# Antibody edits against a PASTA domain-containing protein

The antibody Fv discussed here covers a patch of loops, helices and strands on a PASTA domain-containing protein from Pseudonocardia. Hydrophobic side chains lie among polar and charged ones across this surface.

Target sequence: MRHALSAAVAVAAALTACGTPPPAPPPAPPPATETVAVPPPSPETITYPPTVVPSVVETAARWTMPNLVGSGLQDAQDAIQELTGFRIAVTASHDATGANRMQINDRNWKVCTQNIPPGATITADSRIDFGTVKVEESC

Starting Fv: VH: QITLKESGPTLVKPTQTLTLTCTFSGFVDPNILIIDSWIRQPPGKALEWLASIDLADGKFNNPSLKSRLTVTKDTSKNQVVLTMTNMDPVDTATYYCARRLKKYPSGKISEVWGQGTLVTVSS VL: DIQMTQSPSSLSTSVGDRVTITCRASQGILDDVAWYQQKPGKAPKLLIYAASNLESGVASRFSGSGSGTDFTFTISSLQPEDVATYFCQQYDDTPLTFGQGTKLEIK

Structure prediction before any mutation:
Amino acid sequence: MRHALSAAVAVAAALTACGTPPPAPPPAPPPATETVAVPPPSPETITYPPTVVPSVVETAARWTMPNLVGSGLQDAQDAIQELTGFRIAVTASHDATGANRMQINDRNWKVCTQNIPPGATITADSRIDFGTVKVEESC
Amino acid sequence: QITLKESGPTLVKPTQTLTLTCTFSGFVDPNILIIDSWIRQPPGKALEWLASIDLADGKFNNPSLKSRLTVTKDTSKNQVVLTMTNMDPVDTATYYCARRLKKYPSGKISEVWGQGTLVTVSS
Amino acid sequence: DIQMTQSPSSLSTSVGDRVTITCRASQGILDDVAWYQQKPGKAPKLLIYAASNLESGVASRFSGSGSGTDFTFTISSLQPEDVATYFCQQYDDTPLTFGQGTKLEIK
């Protein structure tokens, strides 16, 4: 997904991702203190620890995929944006009839299918894709 | 903020293939959906949509011309390229590229056009 | 293909007058209509999308309305810089199609 939301942190020192400037919370925390101790040099003859070391796992934000079938496409996109605090800012969609019509005004489309089922876990890296038809059509 | 410029030949002989390049410059927000289009206008006549390409490489061709049209993009050069085969004098027109942006979260649409390039098809 | 029938084909009126241009679609297209201004030798400029939404930076004297098949574009008070050709365009279905245009002149 080329439009994956990067929840750009406030202040211009942040990511150069595209978009309108987000309304920012307080400035990002300063870089880790420069007092990061230089790790002592390992002796060259030490045995290597296992290649897998315990890592500090940052828990990525996780959300539960809602049921958006039957919603307008714009409303479905807005729901994902609100749910994720814009960490998923862009969702994909396609013409479920197979006619490959260009989707420009999302208020004129409605959701028939979603590639990620309701109740499944989504993250900022999830690619959400809605199968849609025009609002006057049947799924 | 975004500017577009069409480039390519201005004179083409009948049966030749026309290749036009649209070059984009300026900042693009990653939270924007982009659709790039080629449109032409014969002198004194209405606009005719030719082809579009989106960021996901989805391609849309005017069915009346579909076997003649190829639209591609090169994101490393910020370019969209139109190829149109078997040119005929009736294809004489000003050719435009345009970029439509749908901004999130508002869903607002904006659109920027190149200045256009006149392509004459003549023996 | 969806045909957009635009009227009038030309219009001559005075500065300060209200201008009304209509488009009729050959089938229902919801509100999937854009309005463009084109000055001689220049590219079209988008004024209105989704029948009634002004693009950023477009003067408030321009407006649009309609849904379904019948659409109206209005200039509330004509200014000298509004001399141009105006087009409606549908984007409900491919191929995207344009009206034939309305040439607007000042008397």

Residues are numbered sequentially along each chain. At the start, the heavy chain covers target F86 and V90, the light chain meets target I104, N105, N108 and K134, and both surround target M102. All structures and binding outcomes here are computed, so they are plausible estimates rather than measurements.

## 1. What does heavy-chain S106->G do?

Result: The variant is a better predicted binder and becomes the parent sequence. The CDR-H3 serine has no steady target contact, whereas the glycine backbone hydrogen-bonds to target D78. As the pose shifts, heavy-chain R100 meets target I104, and heavy-chain K102 and Y104 gain hydrogen bonds to the target's Q103 backbone and D106, respectively. Glycine's flexibility may help the whole loop settle.

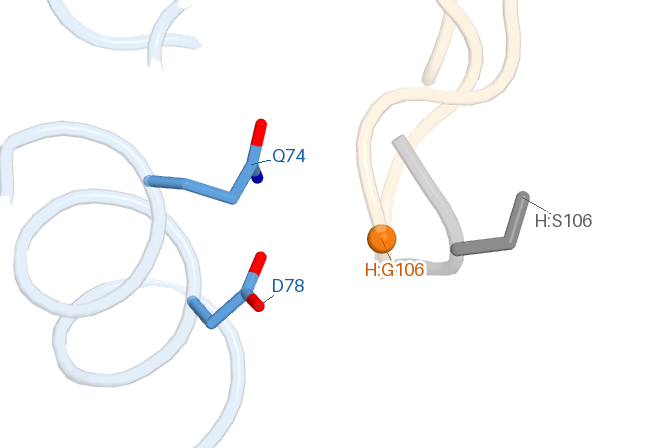
Heavy-chain S106->G near target Q74 and D78, with the old side chain in gray, the new residue in orange and target residues in blue. Dashes in these pictures mark polar contacts in a single prediction; a bond that most other predictions lack is treated as absent in the text.

## 2. How does heavy-chain L33->D fare?

Result: Predicted binding is about the same, and the parent sequence stays. In CDR-H1, aspartate rests against target V90 as leucine does. Heavy-chain L55 also reaches that valine, possibly making up for the lost hydrophobic side chain, while light-chain L30 leaves target V135.

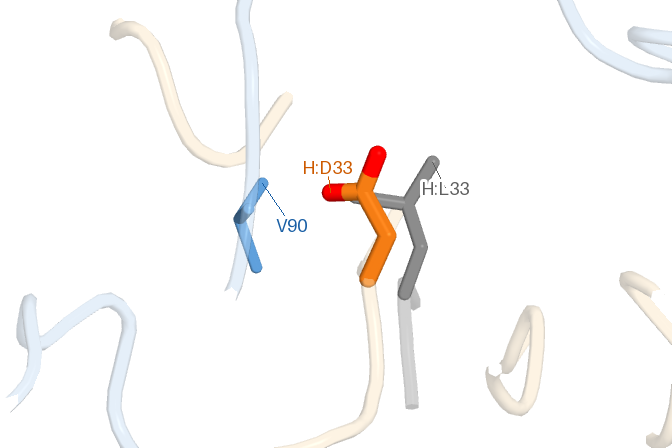
Heavy-chain L33->D beside target V90.

## 3. What follows from heavy-chain I32->T?

Result: This is neither a better nor a poorer predicted binder, and the edit is set aside. Either CDR-H1 side chain only grazes target V90. Light-chain D32 loses its hydrogen bond to target N105 at no apparent cost.

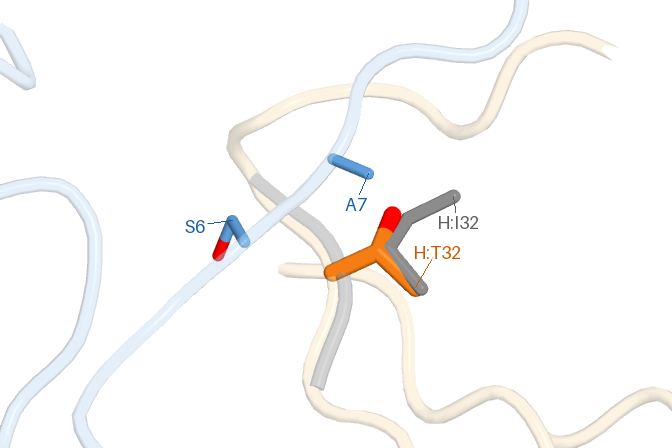
Heavy-chain I32->T with target S6 and A7.

## 4. What is the effect of heavy-chain K102->N?

Result: The variant is a comparable predicted binder, so the parent sequence stands. The CDR-H3 lysine forms a salt bridge with target D106 and hydrogen-bonds to the backbone of target Q103 and I104. The shorter, neutral asparagine only brushes target D106. The Fv adopts a different pose, and the contacts do not explain why these losses are tolerated.

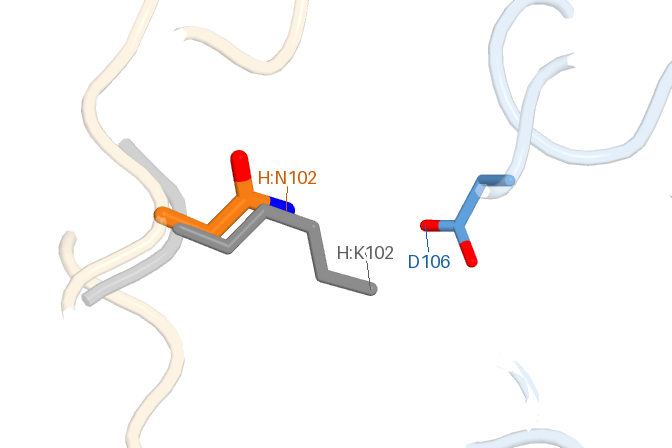
Heavy-chain K102->N near target D106.

## 5. What happens with heavy-chain P105->V?

Result: The edit gives a poorer predicted binder and is dropped. Both residues lie against target F86, but neighbouring CDR-H3 contacts change. Heavy-chain K102 loses its hydrogen bonds to the target backbone, and heavy-chain Y104 loses its bond to target Q77 while gaining contact with target V90. Valine may seat the loop less well, though step 4 cautions against blaming the lysine's bonds alone.

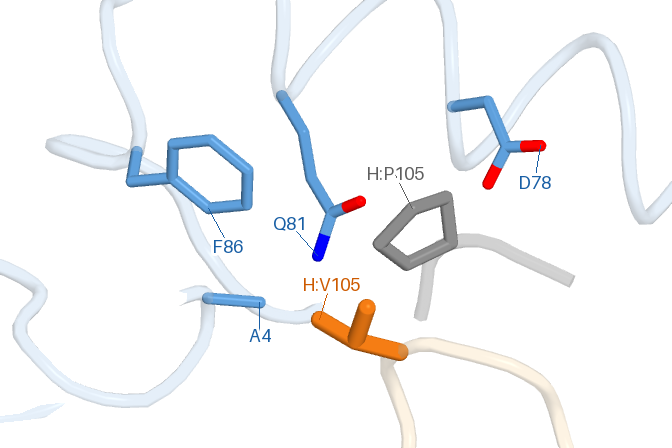
Heavy-chain P105->V with target D78, Q81 and F86.

## 6. How does heavy-chain F27->Y/P105->I compare?

Result: Predicted binding is roughly unchanged, and neither edit is kept. Heavy-chain position 27, in CDR-H1, has no steady target contact with either ring. In a different pose, the isoleucine retains proline's contact with target F86, adds packing against target D78 and Q81, and hydrogen-bonds to the latter through its backbone. Proline thus appears replaceable in this pairing, although the effects of the two edits cannot be separated.

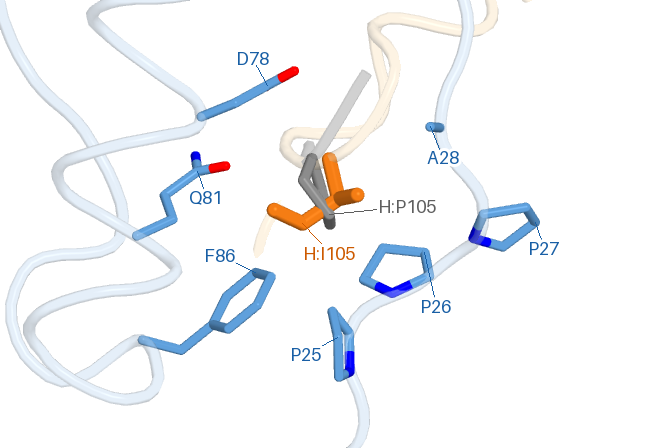
Heavy-chain P105->I with target residues including D78, Q81 and F86.

## 7. What does light-chain D32->E do?

Result: It makes the Fv a poorer predicted binder, so aspartate stays. This CDR-L1 residue keeps its salt bridge to target K134 and hydrogen bond to target N108, but loses the bond to target N105. Packing on target I104 by heavy-chain R100 and on target V135 by light-chain L30 also goes. Since step 3 loses the same hydrogen bond harmlessly, the likelier cause is glutamate's extra length, now pressed against target N108.

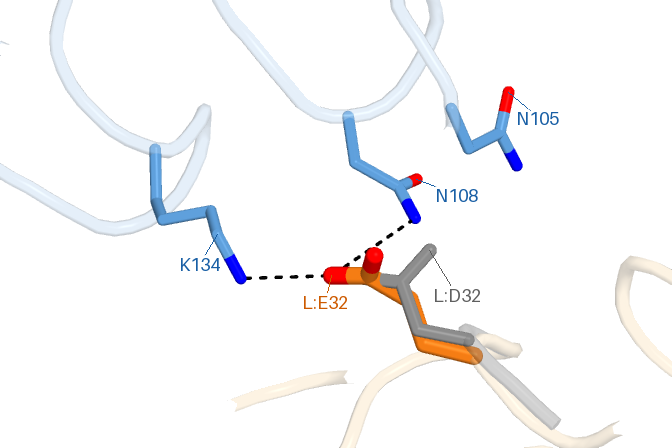
Light-chain D32->E among target N105, N108 and K134.

## 8. What comes of light-chain T94->S?

Result: The two versions are similar predicted binders, and threonine is retained. In CDR-L3 it touches target M102, whereas serine, a methyl group smaller, has no steady contact. Other binder residues surround that methionine, which may make this contact dispensable.

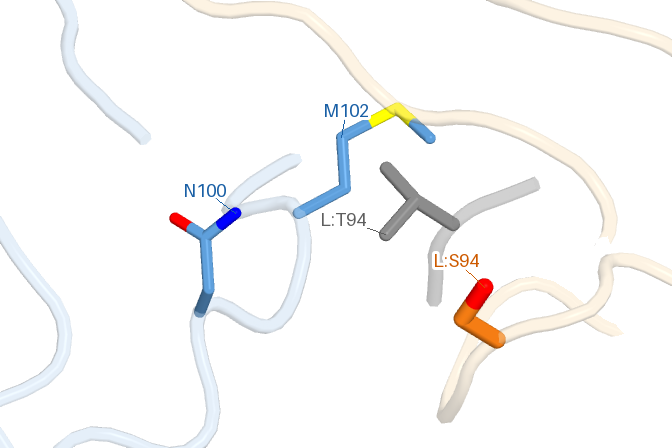
Light-chain T94->S near target N100 and M102.

## 9. How does heavy-chain G58->Q fare?

Result: A better predicted binder emerges and becomes the parent sequence. The CDR-H2 glycine makes no steady contact, but glutamine reaches a target strand, hydrogen-bonding to the backbone of S93 and lying against H94. Light-chain T94 also gains a bond to the target N100 backbone. These additions seem to outweigh lost contacts between heavy-chain I35 and target M102, heavy-chain G106 and target D78, and light-chain L30 and target V135.

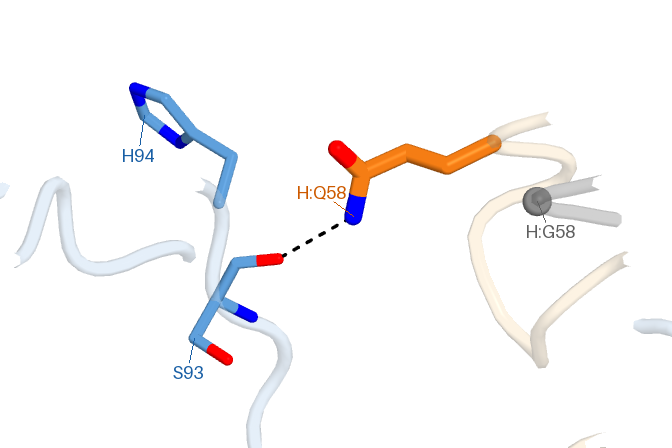
Heavy-chain G58->Q beside target S93 and H94.

## 10. What happens with heavy-chain F60->T/light-chain A50->E?

Result: The variant is a far poorer predicted binder, and both edits are dropped. In CDR-H2, phenylalanine covers target N100 and M102, while threonine reaches only the methionine. In CDR-L2, alanine skims target N105 and R107, while glutamate packs against the first and forms a salt bridge with the second.

Light-chain D32 gains a bond to target N105, but heavy-chain Q58 leaves target H94 and heavy-chain K102 loses its bond to target Q103. Removing the aromatic ring is a plausible cause, though neither edit is tested alone.

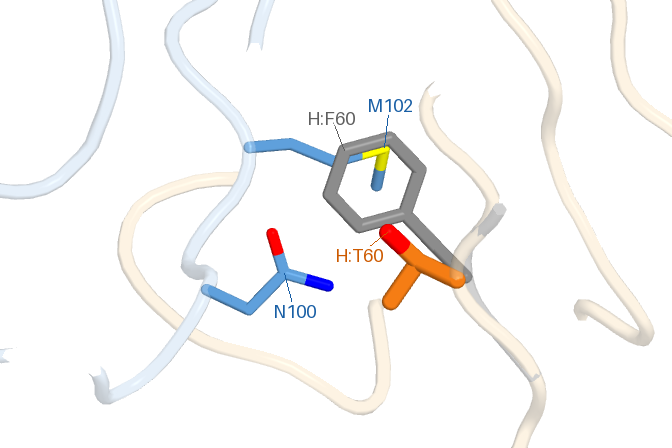
Heavy-chain F60->T beside target N100 and M102.

## 11. What is the effect of light-chain T94->N?

Result: Predicted binding holds about level, and the parent sequence is unchanged. Asparagine hydrogen-bonds to the target N100 backbone just as threonine does, while heavy-chain Q58 loses its packing against target H94. Together with step 8, this suggests that the position accepts several small polar residues.

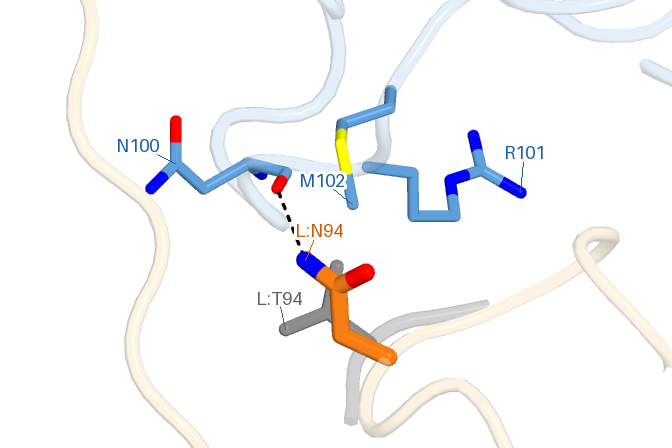
Light-chain T94->N with target N100, R101 and M102.

## 12. What follows from heavy-chain R99->F?

Result: The Fv becomes a poorer predicted binder, so arginine stays. This CDR-H3 arginine only just reaches target C18 and G19, and phenylalanine has no steady target contact. Heavy-chain G106 even regains its bond to target D78, so the contacts do not explain the decline. Arginine might instead support the shape of its own loop.

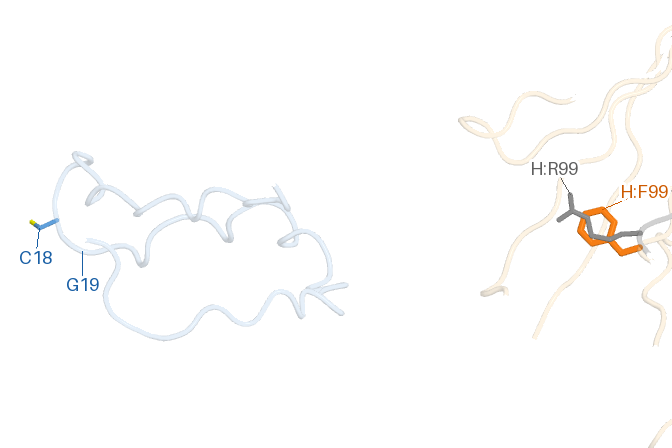
Heavy-chain R99->F with target C18 and G19.

## 13. How does heavy-chain L33->D/R100->L compare?

Result: The pair yields a better predicted binder, and both edits enter the parent sequence. The CDR-H1 aspartate keeps leucine's contact with target V90. In CDR-H3, arginine lies against target I104, which the new leucine scarcely touches, so the contacts offer no clear reason for the gain. Heavy-chain L33->D makes little difference in step 2, which points to the other edit or the combination, but that comparison uses an earlier parent sequence.

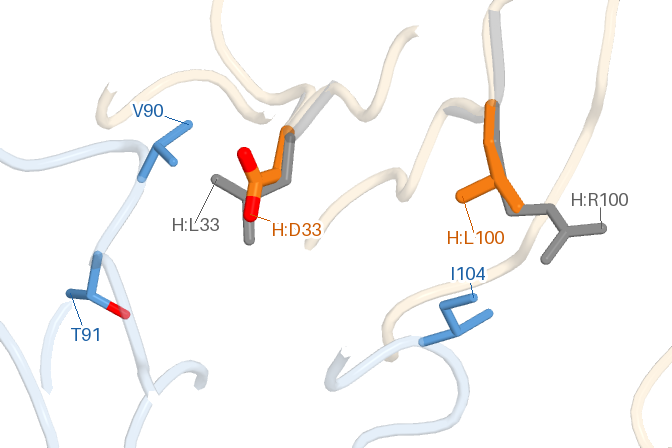
Heavy-chain L33->D/R100->L with target V90, T91 and I104.

## 14. What does light-chain L30->R do?

Result: It leaves an about equally good predicted binder and is not carried forward. The CDR-L1 leucine sits against target N108 and E136. In a different pose, arginine contacts target K134 and E136 and forms a salt bridge with the glutamate. Repulsion from the nearby lysine may cancel that attraction.

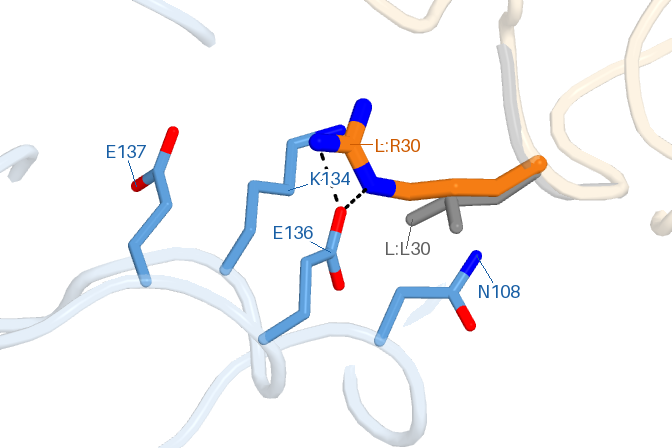
Light-chain L30->R near target N108, K134, E136 and E137.

## Which design comes out best?

The design from step 13 carries heavy-chain L33->D/G58->Q/R100->L/S106->G with the light chain unchanged. It is a far better predicted binder than the start, and its interface is modelled with confidence.

Final Fv: VH: QITLKESGPTLVKPTQTLTLTCTFSGFVDPNIDIIDSWIRQPPGKALEWLASIDLADQKFNNPSLKSRLTVTKDTSKNQVVLTMTNMDPVDTATYYCARLLKKYPGGKISEVWGQGTLVTVSS VL: DIQMTQSPSSLSTSVGDRVTITCRASQGILDDVAWYQQKPGKAPKLLIYAASNLESGVASRFSGSGSGTDFTFTISSLQPEDVATYFCQQYDDTPLTFGQGTKLEIK

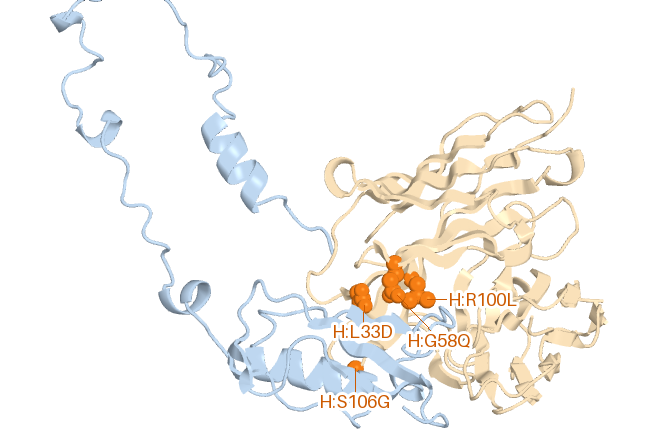
The whole final complex, with the target in pale blue, the binder in pale orange and side chains that differ from the start as orange spheres.

## What does this target want from a binder?

The predictions favor a binder that encloses target M102, here with heavy-chain W49, S52 and F60 and light-chain L96. Hydrophobic and aromatic side chains also cover target I104, through light-chain Y91 and heavy-chain I109, and target F86, through heavy-chain P105.

Around these contacts, they favor polar groups with suitable reach. Heavy-chain Q58 bonds to the target S93 backbone, and light-chain aspartates 31, 32 and 92 together engage target N105, N108 and K134. In CDR-H3, glycine at heavy-chain 106 offers its backbone to target D78, while heavy-chain Y104 and the replaceable K102 meet target D106. Heavy-chain D33 and L100 are favored as a pair, and light-chain position 94 tolerates small polar residues.

The predictions argue against glutamate at light-chain 32, valine at heavy-chain 105 and phenylalanine at heavy-chain 99. Above all, they disfavor heavy-chain F60->T/light-chain A50->E, despite the salt bridge it adds.